# Side-chain changes in a minibinder against a Flavobacteriaceae sorting domain

A protein surface that mixes exposed valines and isoleucines with lysines and open backbone groups poses a chemical problem: a partner must cover the nonpolar atoms while compensating the polar ones for any water it displaces. The target here, a secretion system C-terminal sorting domain-containing protein from Flavobacteriaceae, presented such a surface on its strands and loops. Every structure and outcome below was computed, and none rests on a binding measurement.

Target sequence: MLGGSTAFAQSGLRYNNEPRYANQNIEGLSIYPNPAVSNGKLYIESTKNEPKEVELYNVVGKKVFTTTVNNRELNLPYSVNAGIYIMKIKESNATATRKIVVK

Starting binder sequence: HLSDKQKDIIKEINEAFLEKYADEVVEAIDARSDKLIILLKALQNIKNFIAFLKKGKKKTNDKDKLIVYKLLIKEMKEKKKETKEEIKELLQ

In silico complex, binder last:
Amino acid sequence: MLGGSTAFAQSGLRYNNEPRYANQNIEGLSIYPNPAVSNGKLYIESTKNEPKEVELYNVVGKKVFTTTVNNRELNLPYSVNAGIYIMKIKESNATATRKIVVK
Amino acid sequence: HLSDKQKDIIKEINEAFLEKYADEVVEAIDARSDKLIILLKALQNIKNFIAFLKKGKKKTNDKDKLIVYKLLIKEMKEKKKETKEEIKELLQ
Repeated sequence: MLGGSTAFAQSGLRYNNEPRYANQNIEGLSIYPNPAVSNGKLYIESTKNEPKEVELYNVVGKKVFTTTVNNRELNLPYSVNAGIYIMKIKESNATATRKIVVK
Repeated sequence: HLSDKQKDIIKEINEAFLEKYADEVVEAIDARSDKLIILLKALQNIKNFIAFLKKGKKKTNDKDKLIVYKLLIKEMKEKKKETKEEIKELLQ
């Protein structure tokens, strides 16, 4: 949580009654690698390791990709270019949001 | 065909935009409303990003940054057009 866990996390921390941005609703959530590579693999793990609905949004909040992750692996499509993205993950009744860098 | 330096510049610009517009971007992502409301919020964020990019472009003489600003503006104008078409189709 350096100064770089920035606009998204700070916004949530500054506004306790606002939507949570760096929340830990999904216990043990780990997403790697970060930076990710376009047309590369991401791994999404959690303590429960249950199926996850994943949505990826660009910096203007438009959804660019969605998939279900059943086996920890997510393949980023080639159409996801370099930049900063916001990943929304749903596992059972839990939701988390993470900033993802794509190279 | 972007260089590693140009990709880093995209990351920096995206970061700076999120620092300024985080609440608006989160609002679009967290919208549980119908598809029309989601698209209208995204459209407003696209307009905000284009304005942000144009201001940033005026503040630099760095050739790599200028190339990136021009690229991002072009891409966002295309996304604006696509988003307007999606809204138009929903209203038919």

The 92-residue binder used three helices. Helix 1 ran across target V59, I84, I86 and V101, helix 2 met the target loop at V59 and V60, and helix 3 reached target K62. Each design made one change to the current lead, meaning the best variant up to that point, and was ranked against it.

## Design 1: E82->S

Binder E82, in helix 3, only grazed target K62. Shortening it to serine was predicted to be deleterious, and the starting sequence remained the current lead. No reliable pose emerged. Losing a negative charge near the lysine may have mattered, although so faint a contact explains little.

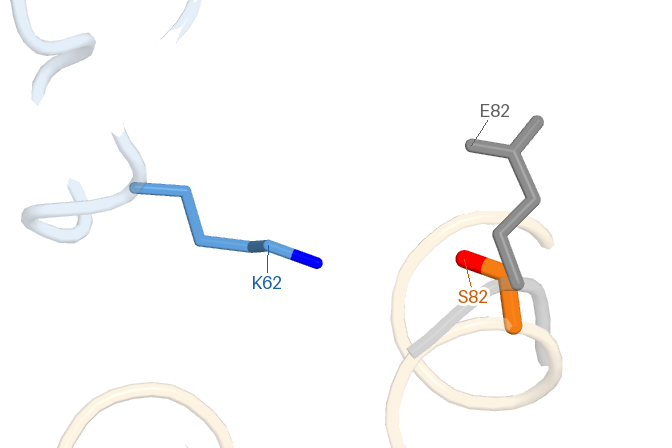
Binder E82->S beside target K62, with the old side chain in gray, the new one in orange and target residues in blue. Here and below, any dashes link polar atoms that lie close in one sampled model; the discussion ignores those that don't recur across predictions.

## Design 2: E15->L

In helix 1, binder E15 rested on target I84 and formed a salt bridge with target K99. Leucine was predicted to be neutral and was not kept. It packed against K99 in a shifted pose, where binder K11 reached target G83 and binder R32 reached target R20. The new packing perhaps offset the lost charge pair.

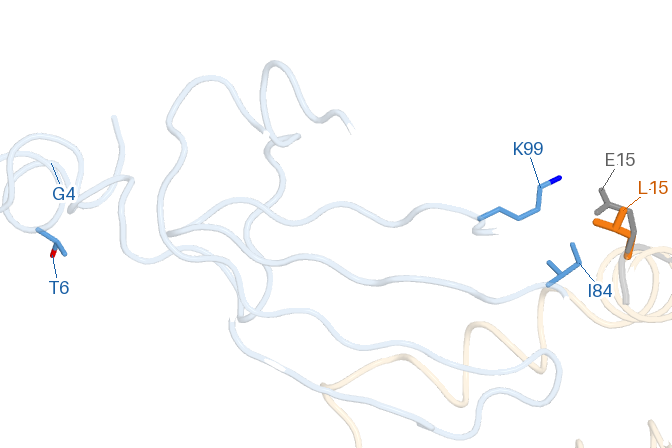
Binder E15->L with target G4, T6, I84 and K99.

## Design 3: A22->I

Binder A22, in helix 1, lightly brushed target A7, F8 and S11. The isoleucine variant came out behind in the prediction and could not be placed with confidence. A larger, branched side chain may have crowded this segment of the target.

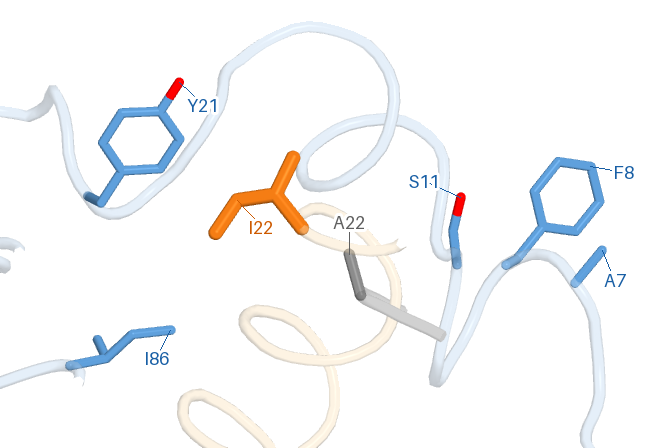
Binder A22->I with target A7, F8, S11, Y21 and I86.

## Design 4: E82->L

Leucine replaced binder E82, the helix 3 glutamate at the fringe of target K62. This design was inferior by the score and had no dependable pose. Since both a small polar residue and a helix-friendly nonpolar one fell short, the missing charge was a plausible common cause.

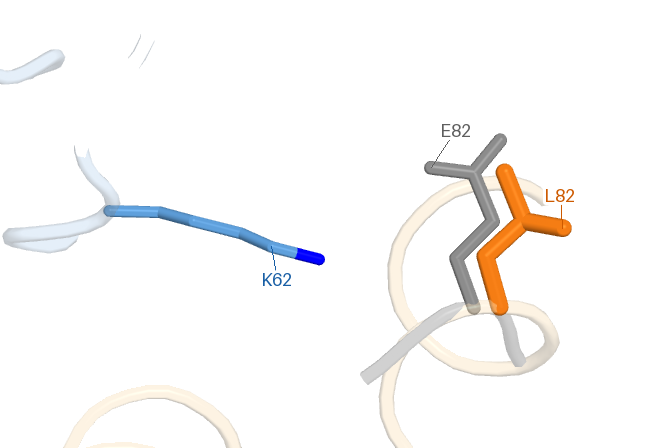
Binder E82->L beside target K62.

## Design 5: I38->Y

Binder I38, in helix 2, had no persistent contact with the target. Tyrosine was predicted to boost binding greatly, and this design became the current lead.

Y38 hydrogen-bonded to the backbone of target G61 and K63. Elsewhere, binder D30 gained a salt bridge with target K88, while binder R32 paired with target E55 and hydrogen-bonded to target Y57. A tyrosine hydroxyl can both donate and accept hydrogen bonds, and here it probably anchored the target loop and helped nearby polar groups align.

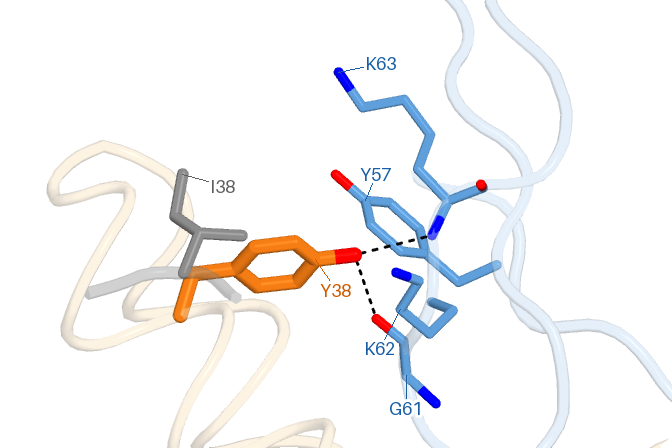
Binder I38->Y with target Y57, G61, K62 and K63.

## Design 6: I29->T

Binder I29, in helix 1, lay against target Y57, G61, I86 and K88. Threonine came out level in the prediction, so isoleucine stayed. T29 gave up I86 but kept the other packing and hydrogen-bonded to K88. The hydrogen bonds from binder R32 to target Y57 and from binder Y38 to target G61 disappeared, suggesting a roughly even trade overall.

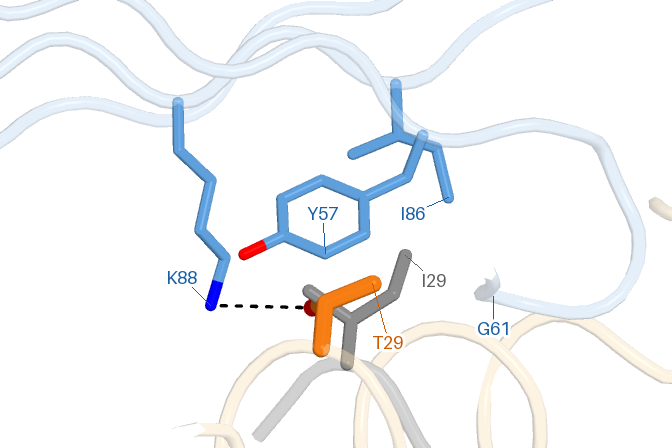
Binder I29->T with target Y57, G61, I86 and K88.

## Design 7: Y38->F

Phenylalanine removed the hydroxyl from binder Y38, which had linked helix 2 to the backbone of target G61 and K63. The modelled interface deteriorated sharply, leaving no trustworthy pose. Because the ring was preserved, this comparison pointed to hydrogen bonding, more than aromatic bulk, as the value of tyrosine.

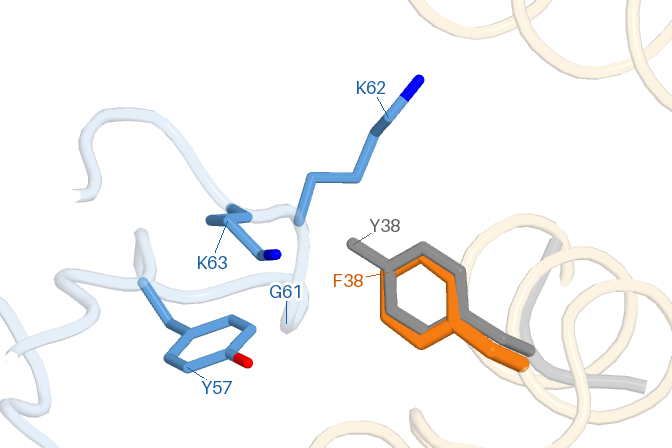
Binder Y38->F with target Y57, G61, K62 and K63.

## Design 8: T83->Y

Binder T83, in helix 3, hydrogen-bonded to target K62. Tyrosine here was predicted to be strongly deleterious, and the binder's placement became uncertain. Both residues carry a hydroxyl, but tyrosine holds it much farther from the backbone, so it may have overshot the lysine or lacked room for its ring.

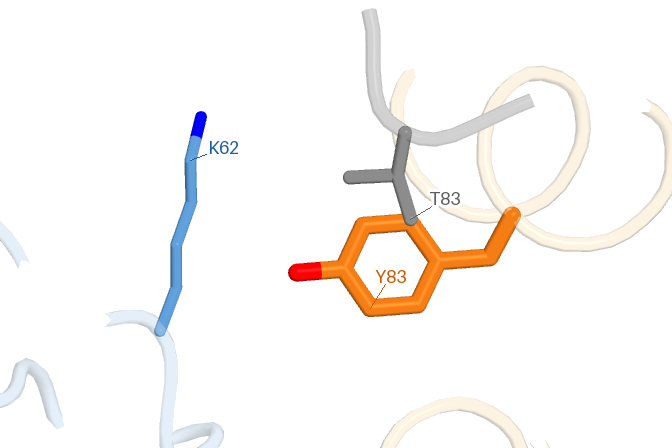
Binder T83->Y beside target K62.

## Design 9: R32->L

From a binder loop, R32 formed a salt bridge with target E55 and both packed against and hydrogen-bonded to target Y57, while sitting near the like charge of target K88. With leucine, the design came out far behind in the prediction. No convincing pose was found, possibly because a short nonpolar side chain offered nothing to the surrounding charges.

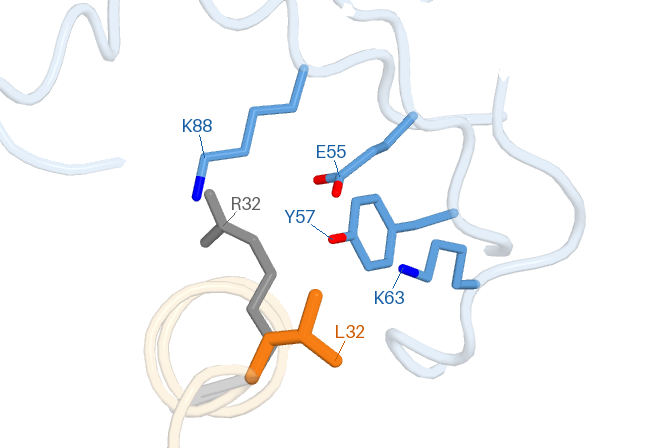
Binder R32->L with target E55, Y57, K63 and K88.

## Design 10: L18->M

Binder L18, in helix 1, covered target V59 and I84. Methionine was predicted to diminish binding substantially. It still touched V59 but met target I86 in place of I84. Branched leucine may have fitted this patch better than a flexible chain, though the modest contact change did not fully explain so large a loss.

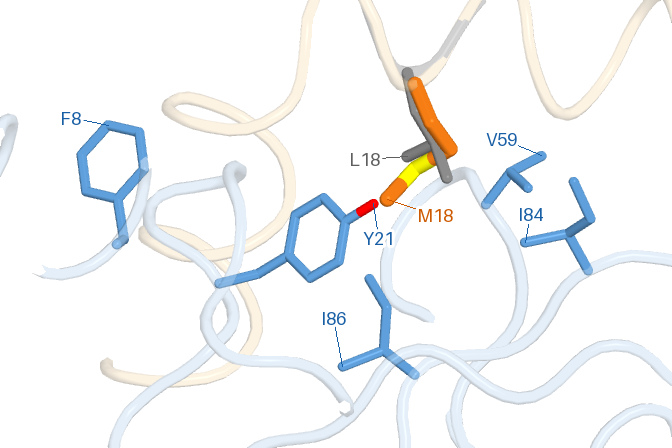
Binder L18->M with target F8, Y21, V59, I84 and I86.

## Design 11: F17->D

The ring of binder F17, in helix 1, leaned on target V59. The aspartate variant was far inferior by the score and yielded no credible pose. It probably suffered both from lost nonpolar packing and from the cost of stripping water from a carboxylate beside a valine.

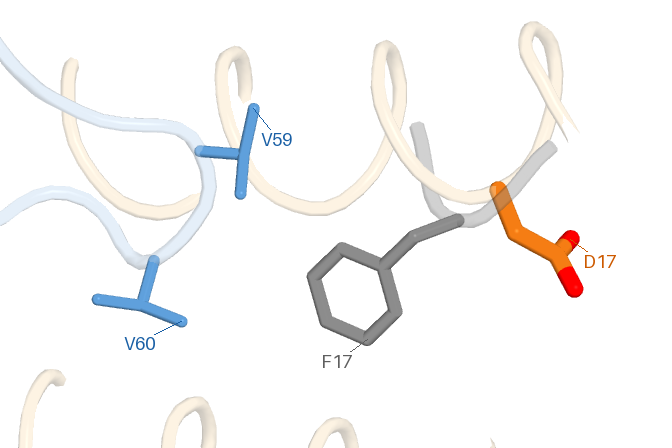
Binder F17->D, overlaid on the earlier design's pose, with target V59 and V60.

## Design 12: V26->M

Binder V26, in helix 1, touched target F8. With methionine the modelled interface improved, and the change joined Y38 in the current lead. M26 packed against target Y21 and I86, suggesting that its extra length let it reach nonpolar strand surface that valine had missed.

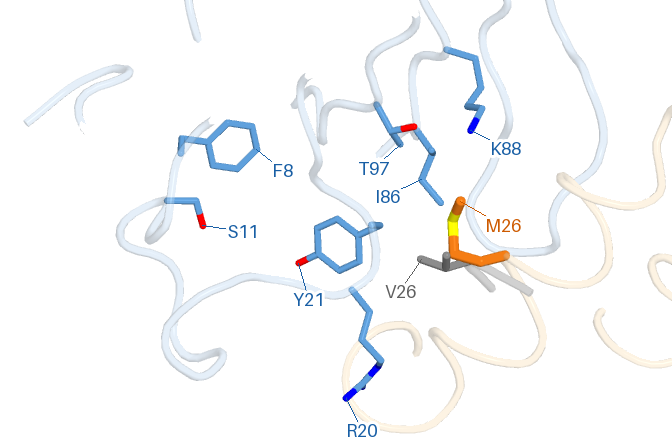
Binder V26->M with nearby target residues, including F8, Y21 and I86.

## Design 13: N14->Q

Binder N14, in helix 1, sat against target V59 and I84 and hydrogen-bonded to the I84 backbone. Lengthening it to glutamine was predicted to be neutral, and asparagine was retained. Q14 made the same contacts, so the site apparently accommodated an extra methylene with the amide preserved.

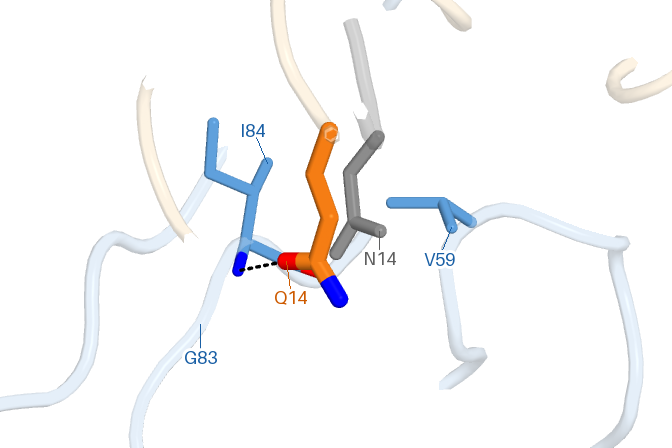
Binder N14->Q with target V59, G83 and I84.

## Design 14: K11->I

Binder K11, in helix 1, lay across target I84 and V101. Isoleucine was predicted to be beneficial and entered the current lead alongside M26 and Y38. I11 kept those contacts and added target G83 and K103, while binder D8 gained a salt bridge with K103. A nonpolar side chain likely suited this patch, and removing a positive charge may have eased the approach of the target lysine.

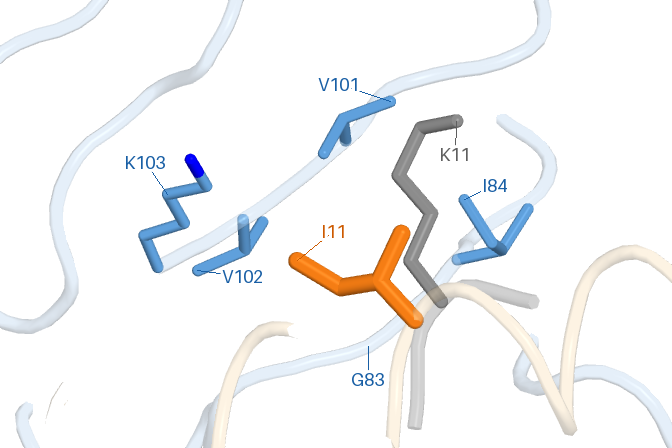
Binder K11->I with target G83, I84, V101, V102 and K103.

## Design 15: R32->E

Glutamate reversed the charge of binder R32, the loop residue that engaged target E55 and Y57. The design was about equal by the score, and arginine stayed. E32 still packed against Y57 and formed a salt bridge with target K63, but lay near the like charge of E55. Binder D30 lost its pairing with target K88, and binder Y38 its bond to target G61. With both charges present on the target, either sign could apparently find a partner, as leucine could not.

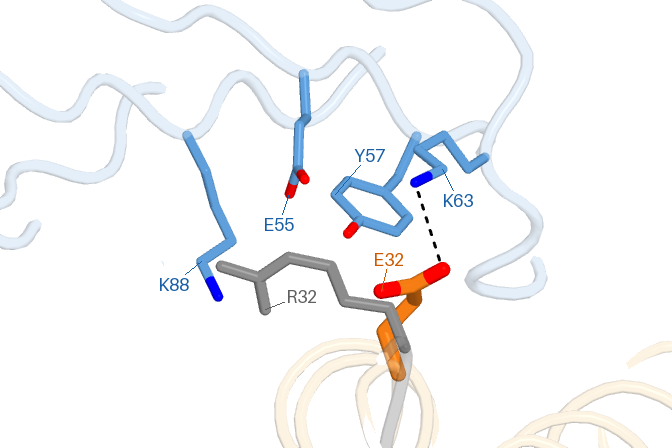
Binder R32->E with target E55, Y57, K63 and K88.

## Design 16: I29->F

Phenylalanine enlarged binder I29, the helix 1 residue nestled among target Y57, G61, I86 and K88. The change was predicted to diminish binding and was dropped. F29 kept all but the G61 contact, while target K88 lost its salt bridge with binder D30 and met binder R32. Given that threonine had been tolerated, the ring was probably too bulky for this arrangement.

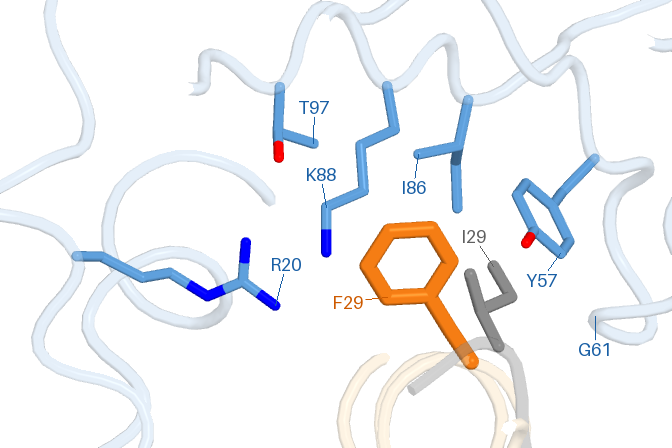
Binder I29->F with nearby target residues, including Y57, G61, I86 and K88.

## Design 17: M26->Y

In the current lead, binder M26 of helix 1 rested on target I86. Tyrosine came out neither ahead nor behind in the prediction and was not adopted. It also packed against I86, suggesting that reaching this residue mattered more than the exact side chain.

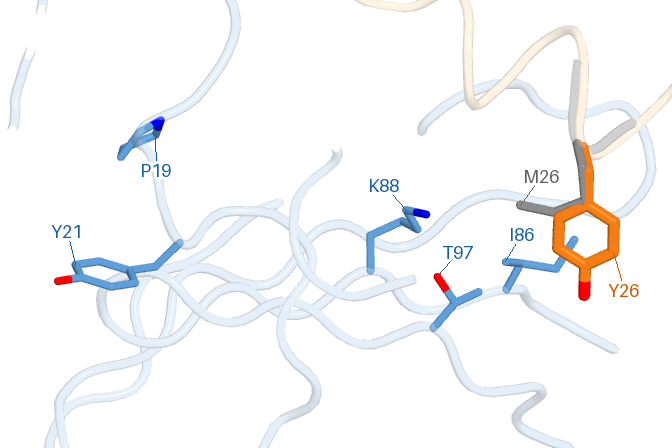
Binder M26->Y with target P19, Y21, I86, K88 and T97.

## K11->I, V26->M and I38->Y together

The best variant overall was design 14, which carried these three changes. It came out far ahead of the starting sequence in the prediction, with a confidently modelled interface.

Final binder sequence: HLSDKQKDIIIEINEAFLEKYADEVMEAIDARSDKLIYLLKALQNIKNFIAFLKKGKKKTNDKDKLIVYKLLIKEMKEKKKETKEEIKELLQ

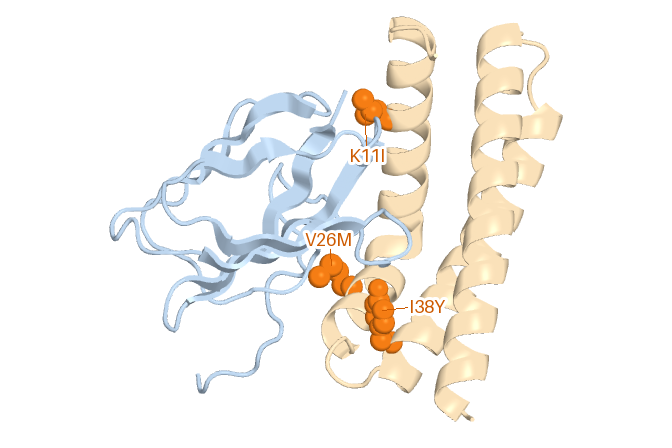
The whole final complex, with the target in pale blue, the binder in pale orange and the side chains changed by K11->I, V26->M and I38->Y as orange spheres.

## What the target asked of a binder

The predictions favored a fitted nonpolar face on helix 1: isoleucine at binder position 11 over target I84 and V101, phenylalanine at 17 on target V59, and leucine at 18 on target I84. Binder position 26 did best with enough length to reach target I86, whether methionine or tyrosine, whereas 29 suited a compact isoleucine or threonine. On helix 2, binder I46 and F49 covered target V60, though neither was varied.

Around that face, the predictions favored well-placed polar groups, above all a tyrosine at binder position 38 bonding to the backbone of target G61 and K63. Either amide served at binder position 14 and either charge at 32, while binder E82 and T83 were best left in place near target K62.

The changes to avoid, by these predictions, were removing the binder's hydroxyl at 38, losing the charge at 32 or 82, putting aspartate at 17 or methionine at 18, and adding bulk at 22, 29 or 83.